Fitting a nanobody to the helices of a PIN domain

How does a binder cover a surface where greasy side chains sit among serines, histidines and lysines? It has to shelter the hydrocarbon from water while finding partners for any polar groups it buries. Our target, a PIN domain from Gammaproteobacteria, poses this problem on a largely helical face, and our binder is a nanobody. Every structure and binding effect here is computed, and nothing is measured.

The target: MIDYILDTNICIYVVKKKPITAFSRFSHIPSCHMAISVITYGELLYGANKSQYRHKSLSVLNNFIALTQVIQIDKNVAKHYGEIKADLSKKGQIISDNDLWIAAHVRSLDATLVSNNLKEFERVQGLKTENWVE

The starting nanobody: QVQLQESGGGLVQAGGSLRLSCAASGSTYSIYYAGWYRQAPGKQRELVAAINVLDMTGYANSVKGRFTISRDNAANTVYLQMNSLKPEDTAVYYCNVALRITRSITENYWGQGTQVTVSS

Predicted structure:
């Protein structure tokens, strides 16, 4: 089963090996237990496509994806998205739309979101989180 | 059953080189991840170099450019080439190896450690 879903920044830290401990933690987990959201994949593709070293950046991204998996959004994720957005709106607490989709995706799978920026994600009720970058 | 045999440590003068080896025996499973850690007296164990199944490598800032991690899959062995050694590199070096047992199961093993001493 998928235990960990990595956000965009964590993926970048793993790829760059800064810190090396993020790379180590990623490498100790079997690939079938890790994933990234298709939303995160889109953000990584955007970064690679706008890089002045586009071809190299895309090649690096493809190698990284080979060590994990990209997971799709379905109706159940959309249900979590609607619930989370309504709850945060009642509290006057706004997070970006991409982060909202990622949080919904992770919660729908009862997985743990790995992020180095937990302040926004702590607002989402029922979302498990870890920080692999201290 | 699985045993890690570290070798290649010893005493060397500053500026010298050593090559550490870590061989996994008692298993036919391949190395999925390997890391070299070091621990000096009174210090916490620190990761200095790591390599994965795709030969992606990473290094601590303190050793980058001086140390090179590599592996030989046929021998199930991981190497640490240590060049331009400094007295600050003096430590017990441990290998950590993850073997892939199944697609969803890996098992971690630690070596017993090998002493590296760099004299000034």

Numbering runs sequentially along each chain, without an antibody scheme. Each trial mutates the best binder so far, which we call the reference.

1. The binder's Tyr32, in CDR1, only grazes the target's Ser27, Ile29 and Ser31. What happens to predicted affinity with Y32Q? It rises, and the variant becomes the reference. Gln32 hydrogen-bonds to the backbone of target Ser27, probably because a flexible amide can reach where the ring cannot. Elsewhere, binder Thr106 settles against target Pro30, while binder Met56 leaves target Lys17.

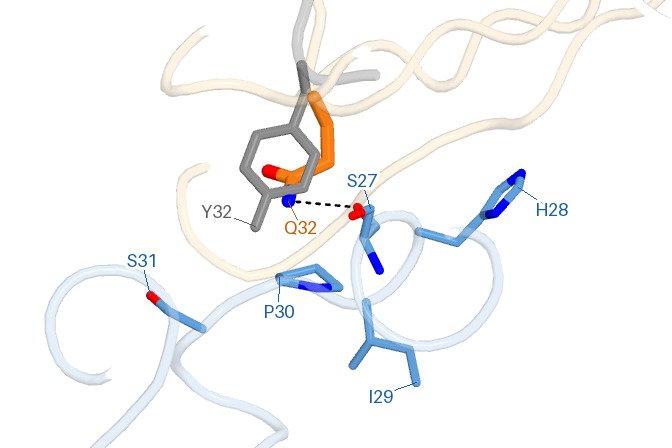
Y32Q beside target residues Ser27 to Ser31, with the old side chain gray, the new one orange and the target blue. Here and below, any dashes link polar atoms that lie close in one sampled model; the text counts only contacts that most of the models share.

2. G58A changes a CDR2 glycine that skims the target's Lys17, Ile20 and Phe23, and T106V a CDR3 threonine resting on its Pro30. Variant and reference are predicted to bind about equally: true or false? False; the variant is predicted to bind better, and we keep both mutations. Ala58 nestles against the residues glycine skimmed, and Val106 stays on Pro30. Both plausibly improve nonpolar contact, but we cannot divide the credit.

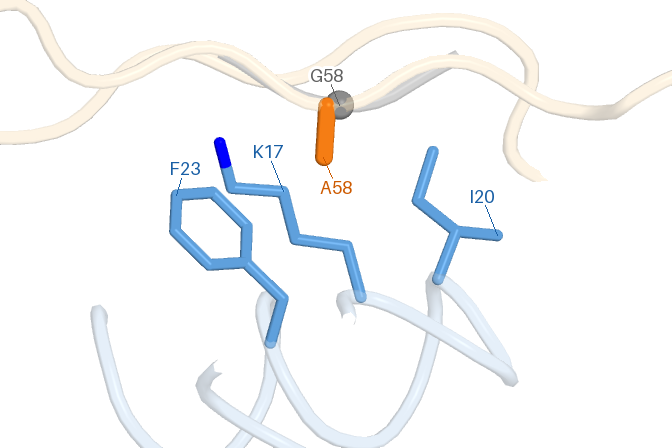
G58A with the target's Lys17, Ile20 and Phe23.

3. In CDR1, Tyr33 hydrogen-bonds to target Ser24 and lies against Ser24, Ser27 and His28; in CDR2, Val53 brushes target Leu67. After Y33F and V53I, does the modelled binder attach better? No, less well, so the reference stands. Phe33 preserves the packing and Ile53 still brushes Leu67, but Ser24 loses its hydrogen bonds to binder Tyr33 and Tyr37, which is the likely cost.

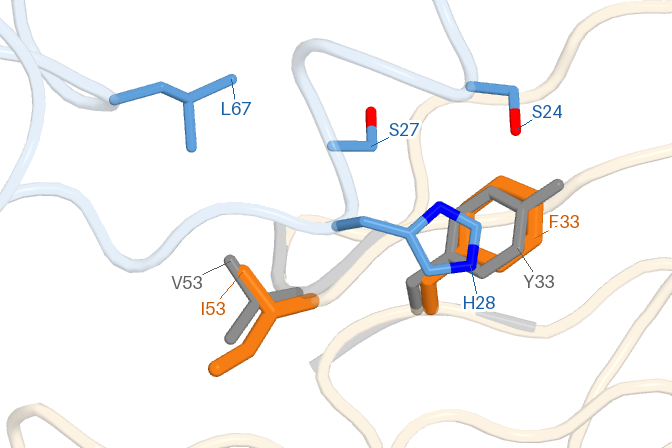
Y33F and V53I with the target's Ser24, Ser27, His28 and Leu67.

4. Thr57 in CDR2 and Ser104 in CDR3 make backbone hydrogen bonds to the target's Lys17 and His33, respectively. Before we order T57F with S104D, should we expect binding to suffer? Yes, severely, and we drop the pair. No reliable binding arrangement emerges. Side chains may disturb even backbone bonds, though either mutation could be responsible.

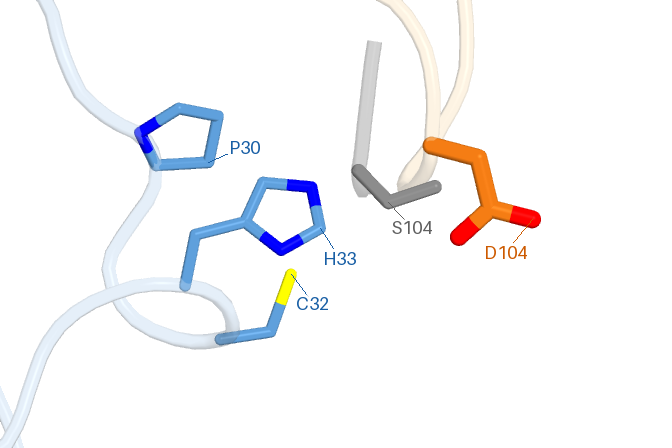
S104D laid onto the reference pose, near target Pro30, Cys32 and His33.

5. Y33S removes the binder ring lying on target Ser24, Ser27 and His28, while V106L enlarges the side chain on target Pro30. Is this variant worth synthesizing for tighter binding? No, it is predicted to bind far worse and cannot be placed with confidence. Serine is probably too short to replace tyrosine's packing or hydrogen bond, although the leucine may contribute.

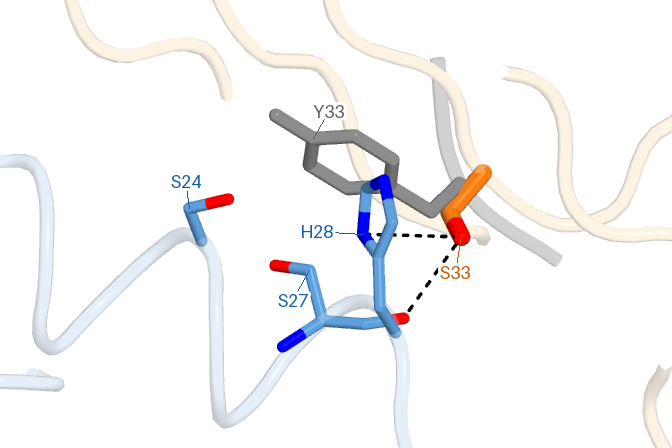
Y33S with the target's Ser24, Ser27 and His28.

6. Met56 in CDR2 leans on the target's Phe23. Where does computed affinity go with M56W? It goes up, and we have a new reference. Trp56 keeps Phe23 and also reaches target Lys17, Asn63, Phe64 and Leu67. Its broad indole seems to bridge two helical stretches, covering hydrophobic surface that methionine leaves open.

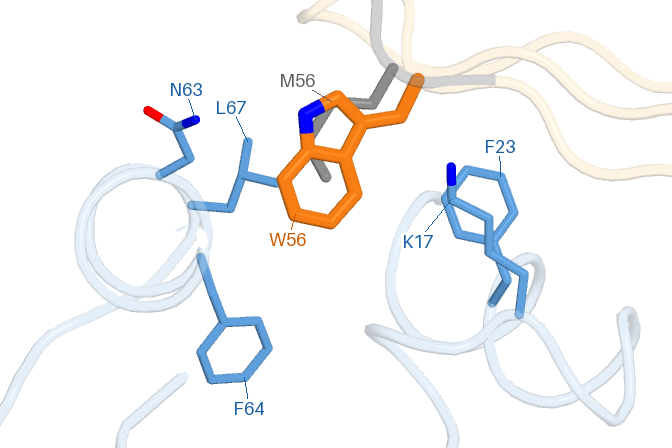
M56W with the target's Lys17, Phe23, Asn63, Phe64 and Leu67.

7. Binder Ala58 sits against target Lys17, Ile20 and Phe23. Suppose I claim that A58L leaves predicted binding about equal: true or false? False; it is far worse, so alanine stays. The complex becomes uncertain, suggesting that there is room for a methyl group and little more.

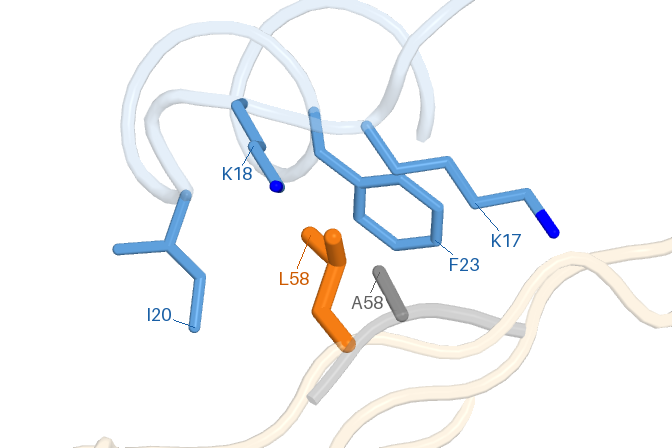
A58L with the target's Lys17, Lys18, Ile20 and Phe23.

8. Asn52 in CDR2 rests against target Phe23. Would you say the binder attaches better after N52K? No, it is predicted to attach far less well, with no dependable pose. A long, charged side chain may be hard to accommodate beside that ring.

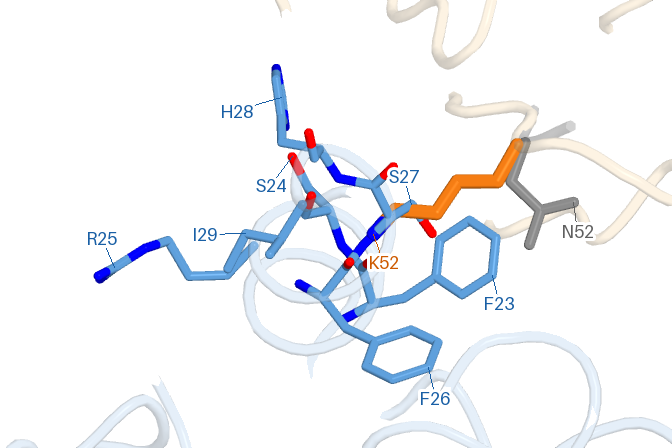
N52K laid onto the reference pose, with target residues Phe23 to Ile29.

9. Now take V53I alone, where the binder's valine just reaches target Leu67. Before it goes on the order sheet, does it hurt predicted binding? No, it is essentially neutral, and the reference keeps valine. Isoleucine touches Leu67 just as lightly. This points to Y33F as the trouble in trial 3, although the reference has since changed.

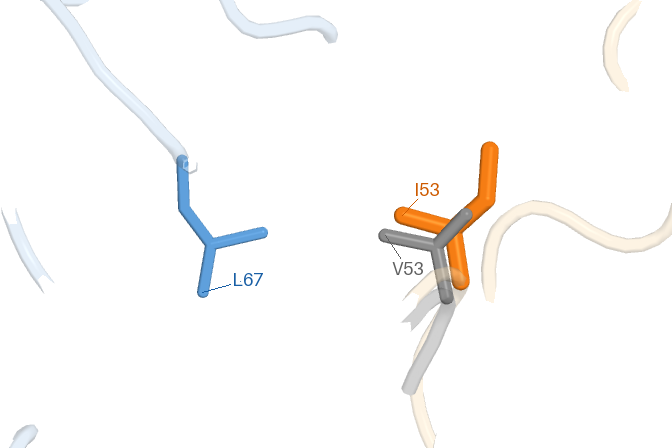
V53I with the target's Leu67.

10. Binder Gln32 now hydrogen-bonds to the backbone of target Ser27 and Ile29, and Asn108 in CDR3 to target His28. If we want tighter binding, is Q32Y with N108D worth making? No, expected binding is far worse, and the binder's placement is unresolved. Losing glutamine's bonds and introducing a charge are both plausible causes.

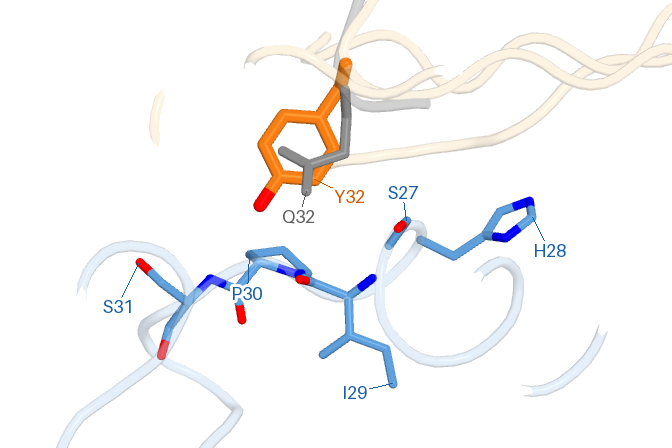
Q32Y laid onto the reference pose, with target residues Ser27 to Ser31.

11. N52T replaces the binder's asparagine against target Phe23 with a branched side chain. What happens to predicted affinity? It falls steeply, leaving no trustworthy contacts to inspect. Since small, neutral threonine fares badly as lysine does, the position may need asparagine's particular shape and polarity.

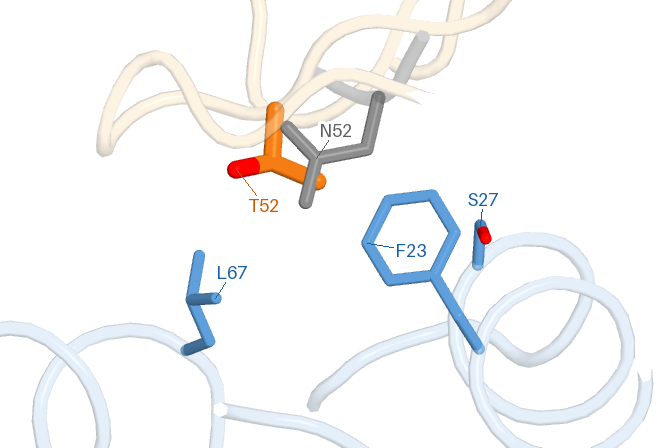
N52T with the target's Phe23, Ser27 and Leu67.

12. Q32Y and W56M restore two starting residues, replacing the glutamine bonded to target Ser27 and Ile29 and the tryptophan covering the patch around target Phe23 and Phe64. True or false: modelled binding stays about equal? False; it is far worse, with no convincing complex. Undoing two gains plausibly explains the direction, though the contacts do not explain why the pose becomes uncertain.

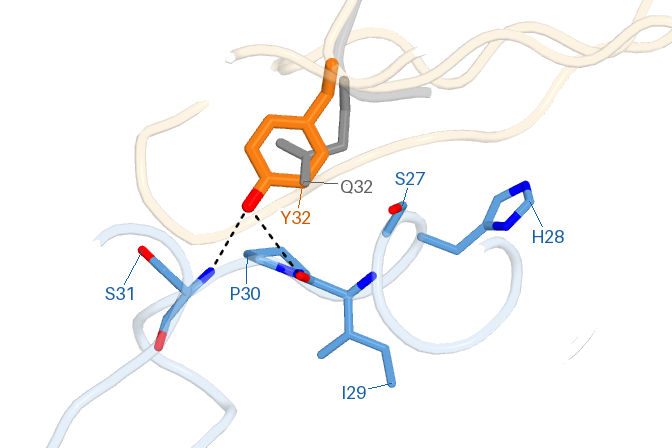
Q32Y with target residues Ser27 to Ser31.

13. Ile51 in CDR2 makes glancing contact with target Phe23. Can you tell me whether the modelled binder attaches better after I51L? No, about as before, so isoleucine stays. Leu51 is equally peripheral, which probably explains the indifference.

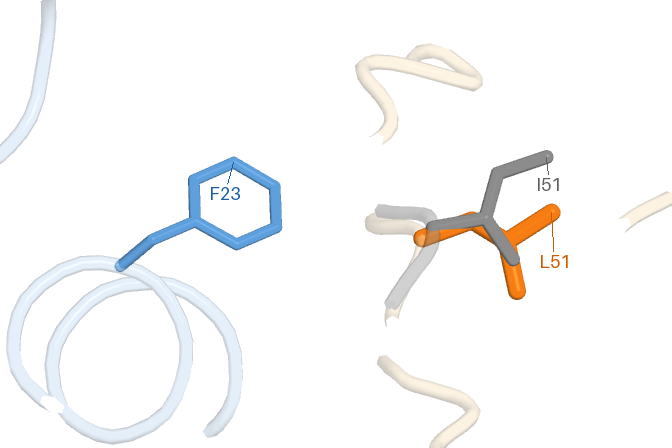
I51L with the target's Phe23.

14. Also in CDR2, Ala50 presses on target Phe23, and Tyr59 grazes target Ile20. If we order A50W with Y59S, does predicted binding suffer? Yes, greatly, and no clear pose remains. Tryptophan may crowd Phe23, but we cannot exclude a cost from losing the tyrosine.

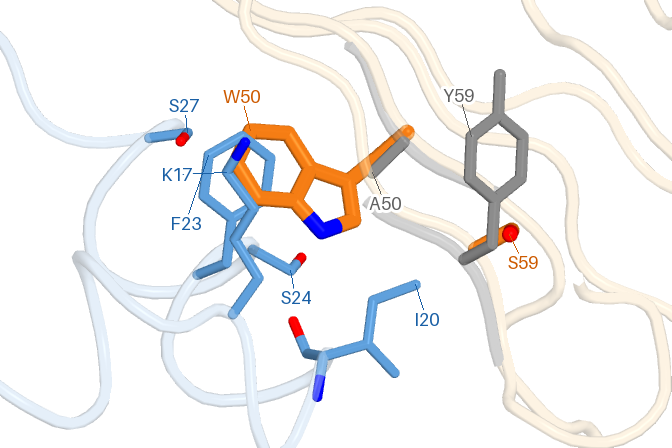
A50W and Y59S laid onto the reference pose, with target Lys17, Ile20, Phe23, Ser24 and Ser27.

15. N52E alters the binder's contact with target Phe23, and S104F the residue whose backbone bonds to target His33. Would you synthesize this variant for a tighter grip? The prediction says no: binding is far worse and the geometry doubtful. That fits the sensitivity of Asn52, although Phe104 could also be at fault.

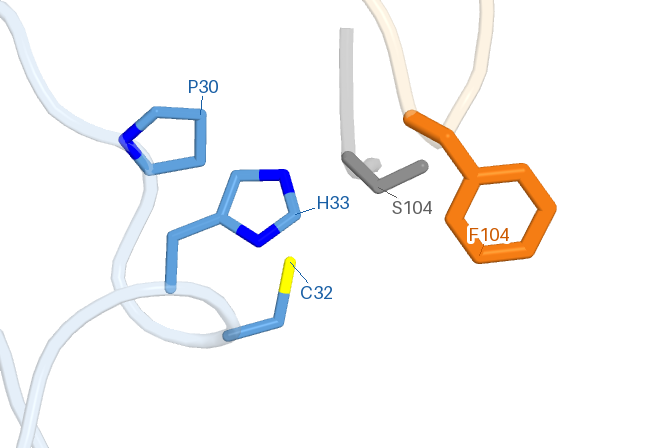
S104F laid onto the reference pose, near target Pro30, Cys32 and His33.

16. A58W puts an indole where the binder's methyl meets target Lys17, Ile20 and Phe23. How does computed affinity respond? It drops sharply, and the binder finds no settled position. Like leucine, tryptophan probably overfills a shallow space.

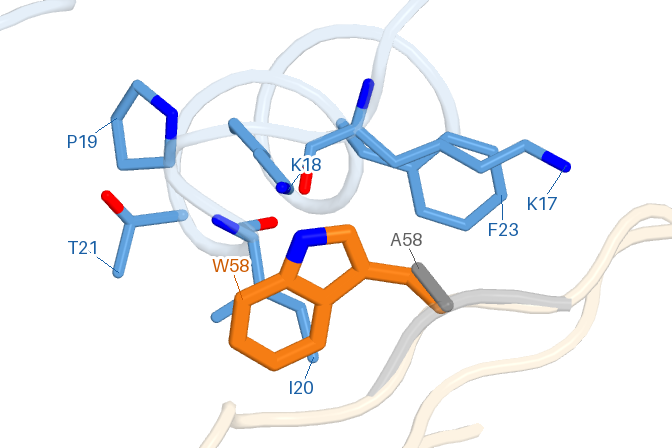
A58W laid onto the reference pose, with target Lys17 to Thr21 and Phe23.

17. A50W enlarges the binder's alanine on target Phe23, while N96H replaces a CDR3 asparagine hydrogen-bonded to target His28. Is it true that variant and reference should bind about equally? No, the variant is predicted to bind far worse, without a credible pose. Both variants containing Trp50 fare badly, suggesting crowding, but neither isolates it.

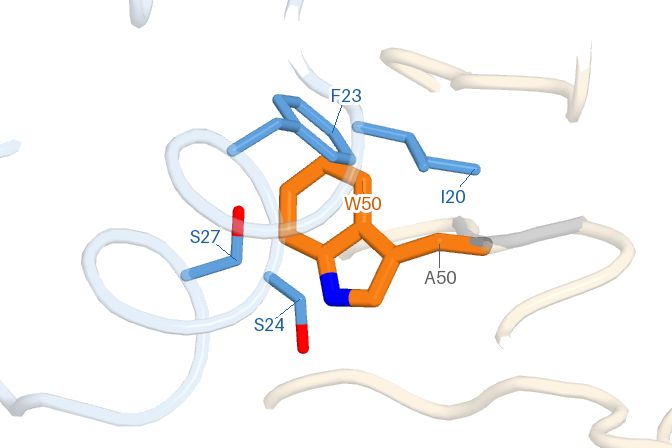
A50W laid onto the reference pose, with target Ile20, Phe23, Ser24 and Ser27.

18. In CDR3, Ala98 scarcely reaches target His28, and Arg103 skims target Pro30 and Cys32. After A98T and R103P, is the binder expected to attach better? Yes, and we keep both. Thr98 hydrogen-bonds to His28, while binder Asn96 and Asn108 lose their bonds to it, and Pro103 remains in light contact. A better-placed bond or a stiffer loop might be responsible; the contacts alone do not settle it.

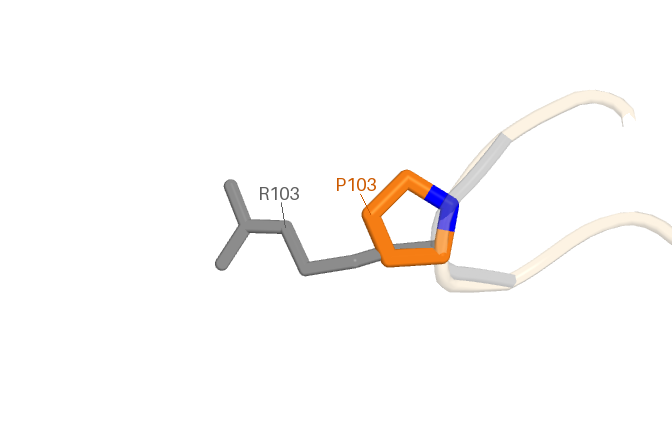
R103P, with no target residue close enough to be drawn.

The design from trial 18 is the best overall. It carries Y32Q, M56W, G58A, A98T, R103P and T106V, has a confidently modelled interface, and is predicted to bind far better than the start.

Its sequence: QVQLQESGGGLVQAGGSLRLSCAASGSTYSIQYAGWYRQAPGKQRELVAAINVLDWTAYANSVKGRFTISRDNAANTVYLQMNSLKPEDTAVYYCNVTLRITPSIVENYWGQGTQVTVSS

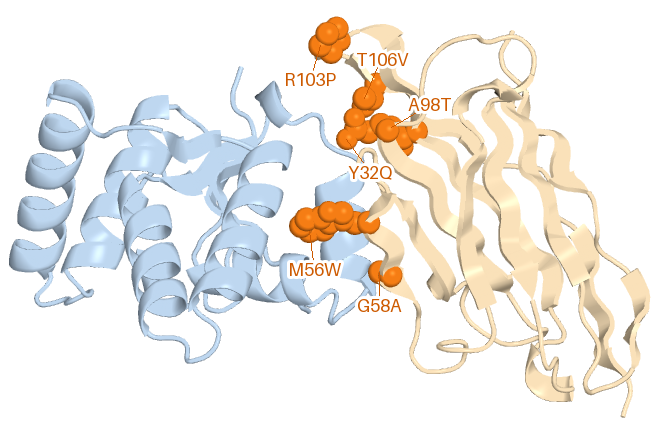
The final complex, with the target pale blue, the binder pale orange and the mutated side chains as orange spheres.

So what does this target want? Around its Ile20, Phe23, Phe64 and Leu67, the predictions favor a binder with broad tryptophan at position 56, small alanines at 50 and 58, and asparagine at 52, flanked by the untested Leu47 and Leu54. Along the polar stretch, they favor binder Gln32 for the target's backbone and binder Tyr33, hydroxyl included, for its Ser24. In CDR3, Thr98 facing target His28, Val106 on target Pro30, and Pro103 have support only from paired mutations.

The predictions argue against bulk at binder position 58 and probably 50, and against replacing Asn52 or, less certainly, Tyr33. They also suggest caution at Thr57 and Ser104, whose backbones bond to the target. Conservative swaps at 51 and 53 offer no predicted gain.